The target is a helix-turn-helix domain-containing protein: MARINLDSNDYLGAKEAAVIWGKNEAYVRNSIRQSPKKWPKGSYRLFDNRQIVVTVEGMESATGEPDPRKNKTAAN

The starting antibody Fv, with heavy (HC) and light (LC) chains each numbered sequentially: VH: EVKLQESGGGLVQPGGSMKLSCVASGFTFSENWMSWVRQSPEKGLEWVAEILMFYNDYATHYAESVKGKFIISRDDSKSRLYLQMNSLRAEDTGIYYCVLSDPNSPTMEYWGQGTSVTVSS VL: DIQLTQSPAFMAASPGEKVTITCSVSSSINSLYLHWYQQKSETSPKPWIYGASKLQSGVPVRFSGSGSGTSYSLTISSMEAEDAATYYCQQDSSDVYTFGGGTKLEIK

Backbone model:
């Protein structure tokens, strides 16, 4: 069972995470189903096989791309 | 409380076959990845095989040393994990642990007590 | 296959001594995939440190982990008798998991 720190800004719902990284809304679910090894253990949690929470570290590992919210001020 | 209990080990001749079983309780078996890990004095801990859950189409992965010889399987309706071991050789001797790998967990969190397998003539 | 090489294979430490155990990885991995297990005689291994540096619940704070890429370590800041055990590093960055050969740590 993964641990969730409710005081952390590092947790995202699957749809929200996909949108932040510029992926389609099903990206996270499909990635975890088909390529779960791209997601370090503890970087996501499945609730009833329908709802998914991920960490920022999980998204960065699975996508190979840094958190886009950290790069907005440096986009120039 | 998570409990994992292995059985089916024992003495077997080289070239023989053996099937290990693990009964699990205290968690939703069908929502977890399961593995077998073995241990010997010569090689220490050695991961053997894993089987993922229904969400991952029950994908299986094997250590190179056992590919083609061992078959991991599960029966979610009975909360059981299995390891069919064929063409056994002396280097397969060891303690075989049933291990739970929750896909949401950072590690192999729960290990059974192990069942002893001895391959000797 | 990703190989893990632990050093030393065996060591003994006096109470209060600082202990460092290393794990070298044959190719660079994300530190989130590097874990440590403690195994005492006649028992199964227990998770100890995960993601290179995070302590499992109940692990004394005298333990710490560090490292990145190909080089990782487990440190005990002040050795206690109960820390005598075999420690294994393990990686799960691919479909094939591997363990280090173990470091047997004894108390002097």
């Amino acid at each position: 069972m993964a641990r969730i720190n409710l005081d952390s800004n590092d947790y995202l719902g699957a749809k929200e995470a996909a949108v932040i990284w510029g992926k389609n809304e099903a990206y996270v679910r499909n990635s975890i189903r088909q390529s779960p090894k791209k997601w370090p253990k503890g970087s996501y949690r499945l609730f009833d096989n329908r709802q998914i929470v991920v960490t920022v570290e999980g998204m960065e590992s699975a996508t190979g791309e840094p958190d886009p919210r950290k790069n907005k001020t440096a986009a120039n | 409380e998570v409990k994992l209990q292995e059985s089916g080990g024992g003495l077997v001749q080289p070239g023989g076959s053996m099937k290990l079983s693990c009964v699990a309780s205290g968690f939703t078996f069908s929502e977890n990845w399961m593995s077998w890990v073995r241990q010997s004095p010569e090689k220490g801990l050695e991961w053997v095989a894993e089987i993922l859950m229904f969400y991952n189409d029950y994908a299986t992965h094997y250590a190179e040393s056992v590919k083609g010889k061992f078959i991991i399987s599960r029966d979610d309706s009975k909360s059981r994990l299995y390891l069919q071991m064929n063409s056994l050789r002396a280097e397969d001797t060891g303690i075989y642990y049933c291990v739970l790998s929750d896909p949401n967990s950072p590690t192999m969190e729960y290990w059974g007590q192990g069942t002893s397998v001895t391959v000797s003539s | 296959d990703i190989q893990l090489t632990q050093s030393p294979a065996f060591m003994a430490a006096s109470p209060g001594e600082k202990v460092t155990i290393t794990c070298s990885v044959s190719s660079s991995i994300n530190s989130l995939y590097l874990h440590w297990y403690q195994q005492k005689s006649e028992t199964s291994p227990k998770p100890w440190i995960y993601g290179a540096s995070k302590l499992q619940s109940g692990v004394p704070v005298r333990f710490s982990g560090s490292g990145s890429g190909t080089s990782y370590s487990l440190t005990i800041s002040s050795m206690e008798a109960e820390d005598a055990a075999t420690y294994y590093c393990q990686q799960d960055s691919s479909d094939v998991y591997t363990f280090g050969g173990g470091t047997k740590l004894e108390i002097k």

All structures and binding outcomes here are computed predictions, with no measurements behind them.

## Variant 1: LC position 97

The first mutation is Y to E at LC position 97, in CDR-L3, where tyrosine hydrogen-bonds to target K37. The result is a large predicted gain, and this variant becomes the template. E97 forms a salt bridge with the lysine, against which HC W33 and E50 now also pack. Pairing the charge probably outweighs the loss of a hydrogen bond from LC Y33 to the lysine's backbone.

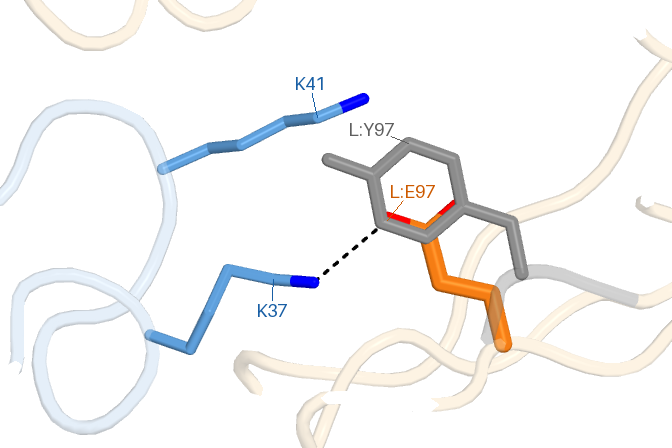
Y to E at LC position 97 near target K37 and K41, with the old side chain gray, the new one orange and target residues blue. Each close-up shows one of several predicted models, with close polar atoms joined by dashes; the description keeps to bonds found in a majority of the models.

## Variant 2: LC position 33

Y to H at LC position 33 replaces a CDR-L1 ring that lies against target W39 and P40 and hydrogen-bonds to S61 and the K38 backbone. Predicted binding is stronger, and the mutation is kept. Histidine gives up target W39 but preserves the other contacts, while LC N30 reaches target S61. A smaller polar ring may fit this site more easily.

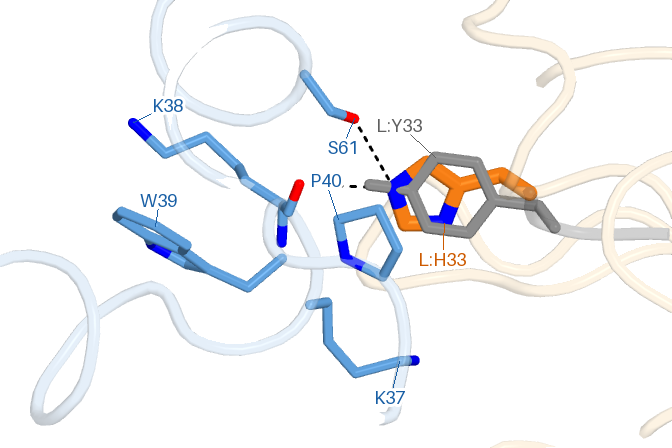
Y to H at LC position 33, with target K38, W39, P40 and S61.

## Variant 3: HC position 33 and LC position 97

W to T at HC position 33 accompanies E to F at LC position 97. The tryptophan contacts target P36, K37 and K41, and the glutamate pairs with K37. The variant is far inferior by the score and is discarded. No reliable pose emerges, but losing both a broad ring and a countercharge plausibly leaves target K37 poorly accommodated.

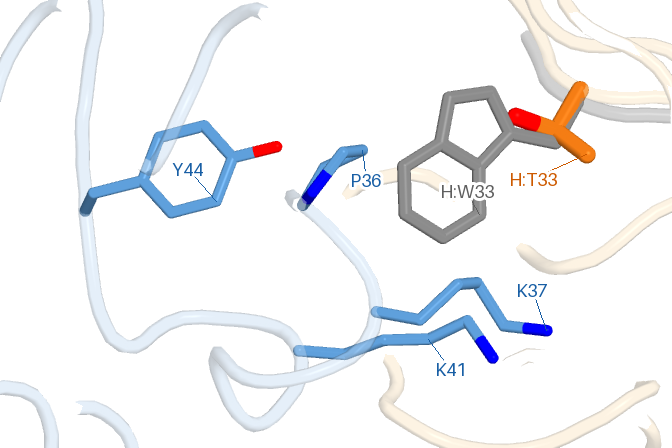
W to T at HC position 33, overlaid on the template's pose, with target P36, K37 and K41.

## Variant 4: HC positions 55 and 104

Y to R at HC position 55 is combined with N to R at HC position 104. The tyrosine rests on target I32, R33 and L46, while the asparagine only grazes G42, Y44 and R45. A large predicted loss leaves the template unchanged. The complex cannot be modelled with confidence, so repulsion from target R33 and R45 is only a possible cause.

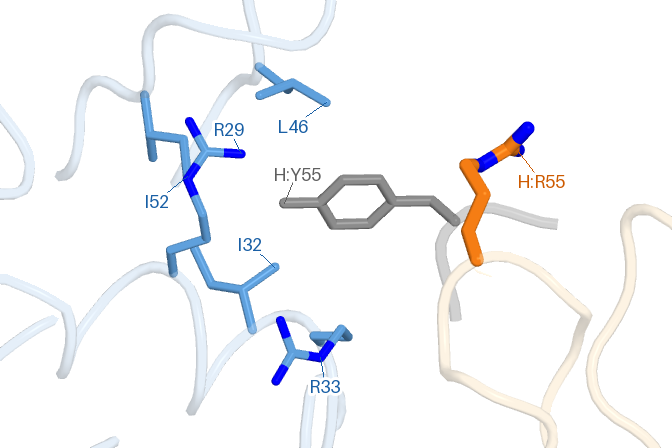
Y to R at HC position 55, with target I32, R33 and L46.

## Variant 5: HC positions 56 and 104

The mutations are N to W at HC position 56 and N to Y at HC position 104. N56, in CDR-H2, hydrogen-bonds to the backbone of target I32 and R33; N104, in CDR-H3, skims target G42, Y44 and R45. The pair is computed to be favorable, and both enter the template.

The tryptophan keeps the bond to target I32 and covers R33, P36, Y44 and L46, while the tyrosine lies along target Y44, R45 and L46. The added burial probably offsets small losses elsewhere, including the bond from LC H33 to target S61, although neither mutation can be credited alone.

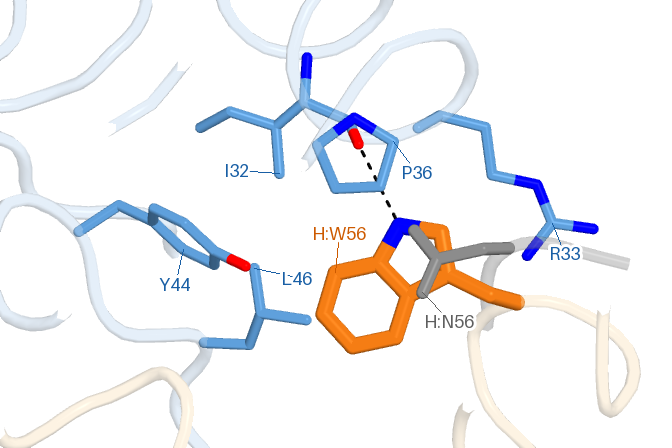
N to W at HC position 56, with target I32, R33, P36, Y44 and L46.

## Variant 6: HC position 104 and LC position 30

Y to I at HC position 104 comes with N to V at LC position 30. The tyrosine spans target Y44, R45 and L46, and the asparagine touches target S61. The modelled interface deteriorates, and neither mutation is retained. Valine still meets S61, but isoleucine misses L46, and the backbone bond to target G42 passes from HC P103 to I104. Reduced coverage of the target strand may be responsible, though the two effects are not separated.

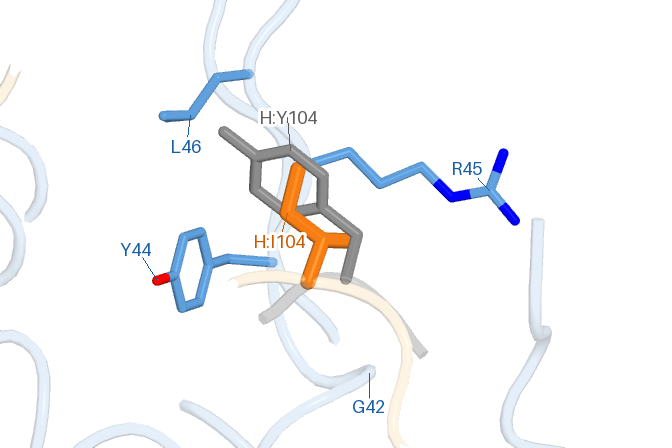
Y to I at HC position 104, with target G42, Y44, R45 and L46.

## Variant 7: HC position 103

P to G at HC position 103 alters a residue whose backbone hydrogen-bonds to that of target G42. Predicted binding is weaker, so proline stays. The bond survives, but HC W33 loses contact with target K41. Proline may hold CDR-H3 in a useful shape that flexible glycine does not maintain.

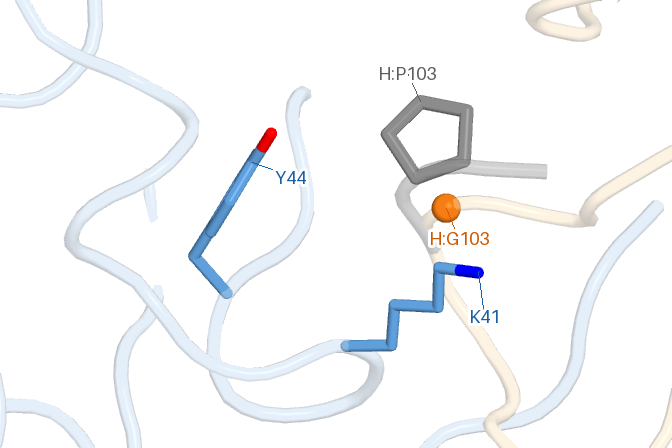
P to G at HC position 103, with target K41 and Y44.

## Variant 8: HC position 103

The same backbone partner of target G42 is mutated again, P to E at HC position 103. This is computed to be unfavorable and is dropped. The backbone bond persists and LC N30 gains a hydrogen bond to target S61, so the contacts do not explain the result. Loss of proline's rigidity would fit both mutations here.

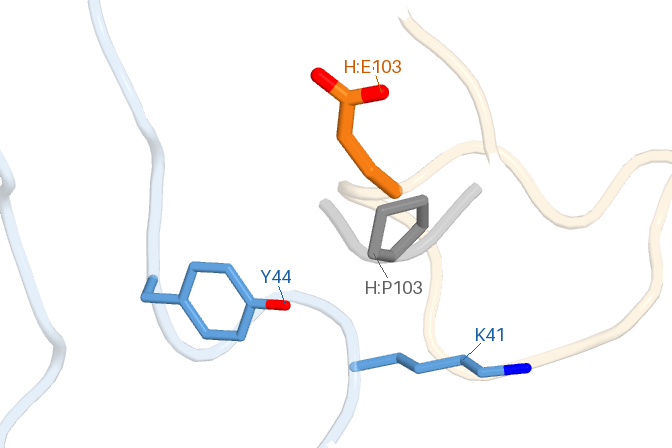
P to E at HC position 103, with target K41 and Y44.

## Variant 9: HC position 104

Y to D at HC position 104 puts a short acid in place of the ring lying on target Y44, R45 and L46. Predicted binding is much weaker, and the template stands. Aspartate forms a salt bridge with R45 but leaves Y44 and L46. The pose shifts, and HC W33 parts from target K37 and K41. An ion pair apparently cannot replace the ring's broad packing.

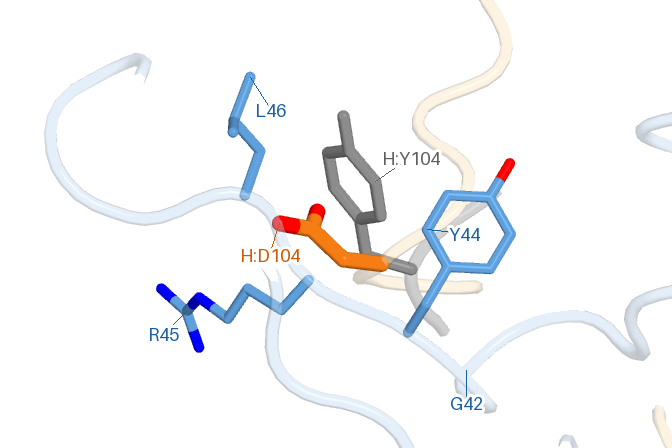
Y to D at HC position 104, with target Y44, R45 and L46.

## Variant 10: LC position 30

N to T at LC position 30 changes a side chain that leans on target S61. The score is essentially unchanged, and asparagine remains. Threonine keeps the contact and adds a hydrogen bond to the serine, perhaps worth little more than the bonds to water it replaces.

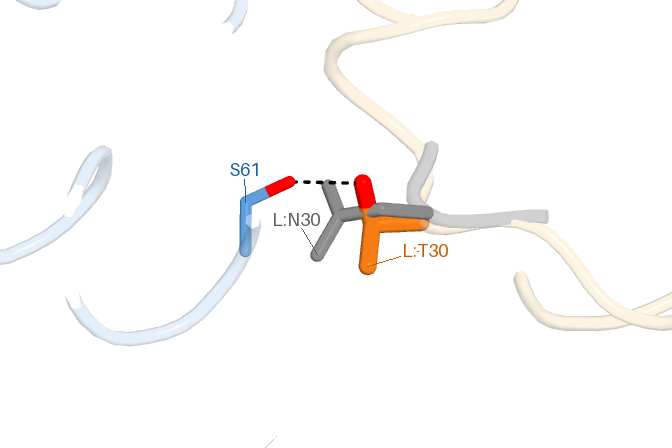
N to T at LC position 30, with target S61.

## Variant 11: HC positions 55 and 104

Y to Q at HC position 55 joins Y to I at HC position 104. Y55 contacts target R33 and L46 and bonds to R33 through its own backbone; Y104 covers target Y44, R45 and L46. The modelled interface deteriorates sharply, so both tyrosines stay.

Glutamine finds no lasting contact, and isoleucine packs only against target R45, with a backbone bond to G42. HC W56 also loses target L46. Uncovering this leucine probably contributes, and the milder loss in variant 6, which shares the isoleucine, suggests that HC Y55 matters in its own right.

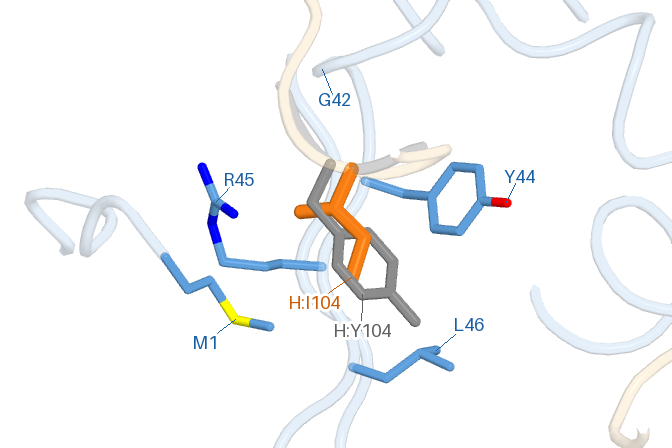
Y to I at HC position 104, with target G42, Y44, R45 and L46.

## Variant 12: LC position 95

D to E at LC position 95 lengthens a residue whose backbone hydrogen-bonds to target K37. Predicted binding holds about level, and the mutation is not adopted. The bond remains, as might be expected when the side chain takes no part in it.

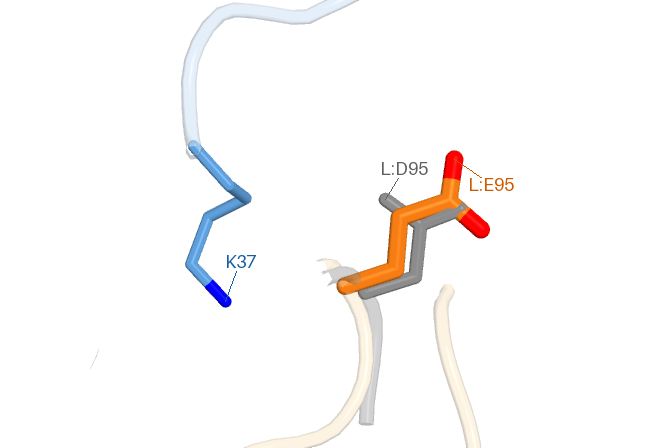
D to E at LC position 95, with target K37.

## Variant 13: LC position 97

E to D at LC position 97 shortens the acid that packs and forms an ion pair with target K37. There is no clear predicted gain or loss, and the template keeps glutamate. Aspartate retains the salt bridge without the packing, suggesting that charge matters more here than length.

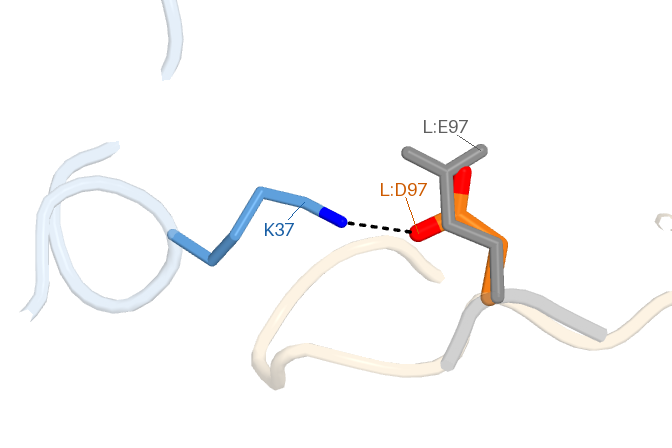
E to D at LC position 97, with target K37.

## Variant 14: LC position 32

L to F at LC position 32 enlarges a side chain resting against target P40 and E57. Variant and template are comparable by the score, so leucine stays. Phenylalanine meets the same residues, and LC H33 regains its bond to target S61. The larger ring seems to find little more to bury.

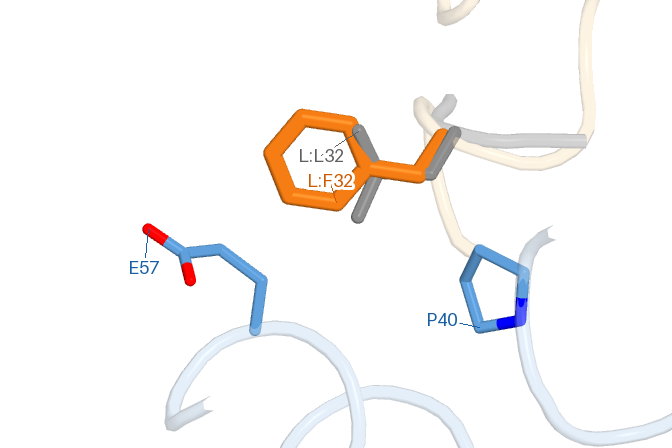
L to F at LC position 32, with target P40 and E57.

## Variant 15: HC position 104

Y to E at HC position 104 exchanges the ring over target Y44, R45 and L46 for a flexible acid. The mutation is computed to be strongly unfavorable and is set aside. Glutamate touches R45 and hydrogen-bonds to the L46 backbone, but packs against neither Y44 nor L46, and HC W33 loses target K37 and K41. As with aspartate, a charged group appears ill suited to this partly hydrophobic surface.

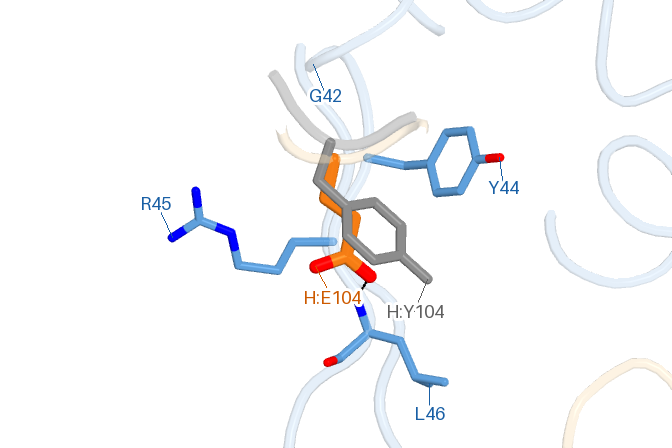
Y to E at HC position 104, with target Y44, R45 and L46.

## Variant 16: HC positions 33 and 103

W to Y at HC position 33 is paired with P to E at HC position 103. The tryptophan sits against target P36, K37 and K41, and the proline's backbone bonds to target G42. The predicted loss is large, and neither mutation is carried forward. No dependable pose is available to inspect. Since the glutamate alone costs less in variant 8, replacing tryptophan probably adds to the damage.

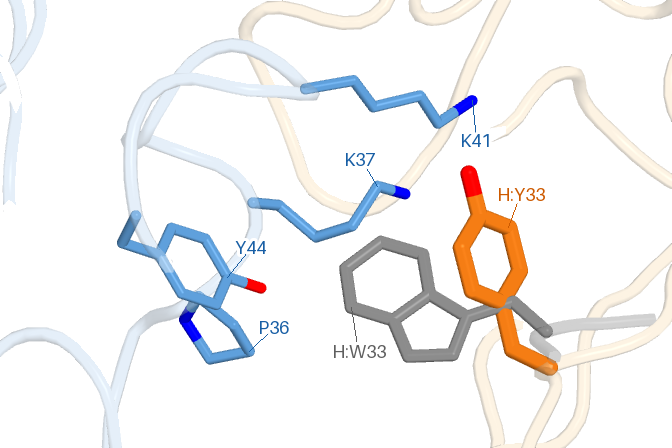
W to Y at HC position 33, overlaid on the template's pose, with target P36, K37 and K41.

## What the target favors

The best design overall is variant 5: VH: EVKLQESGGGLVQPGGSMKLSCVASGFTFSENWMSWVRQSPEKGLEWVAEILMFYWDYATHYAESVKGKFIISRDDSKSRLYLQMNSLRAEDTGIYYCVLSDPYSPTMEYWGQGTSVTVSS VL: DIQLTQSPAFMAASPGEKVTITCSVSSSINSLHLHWYQQKSETSPKPWIYGASKLQSGVPVRFSGSGSGTSYSLTISSMEAEDAATYYCQQDSSDVETFGGGTKLEIK

It combines LC H33 and E97 with HC W56 and Y104, and its predicted binding is much stronger than that of the starting design.

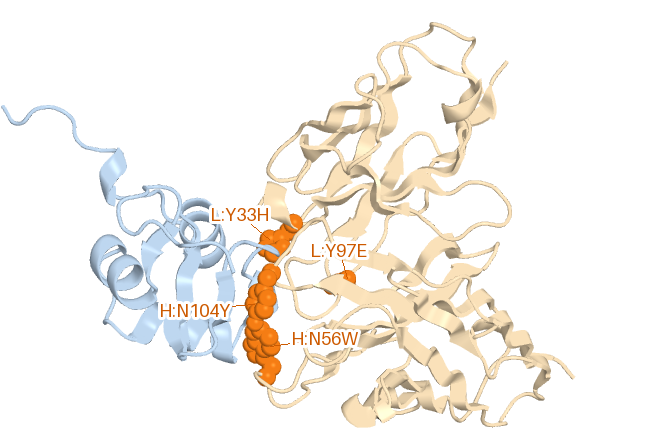
The final complex, with the target pale blue, the binder pale orange and side chains that differ from the start as orange spheres.

The predictions favor acids facing the target's lysines. Target K37 pairs with HC E50 and with LC position 97, where glutamate and aspartate serve about equally, and target K41 pairs with LC D92. Further salt bridges, untested by mutation, join HC D57 to target R33 and LC K54 to target E57.

Over target R33, P36 and the strand from Y44 to L46, they favor large aromatic side chains: HC Y55, W56 and Y104, with HC W33 nearby on target P36, K37 and K41. Proline is preferred at HC position 103 and histidine over tyrosine at LC position 33, while LC positions 30, 32 and 95 tolerate conservative mutations without predicted benefit.

The predictions argue against acids at HC position 104, even beside target R45, and against replacing HC P103. Combinations that remove HC W33 or Y55 also fare badly, including the one that sets arginines against the target's own. Charge pairing appears to help where it preserves the surrounding packing, and to be a poor trade for an aromatic ring that covers several target residues.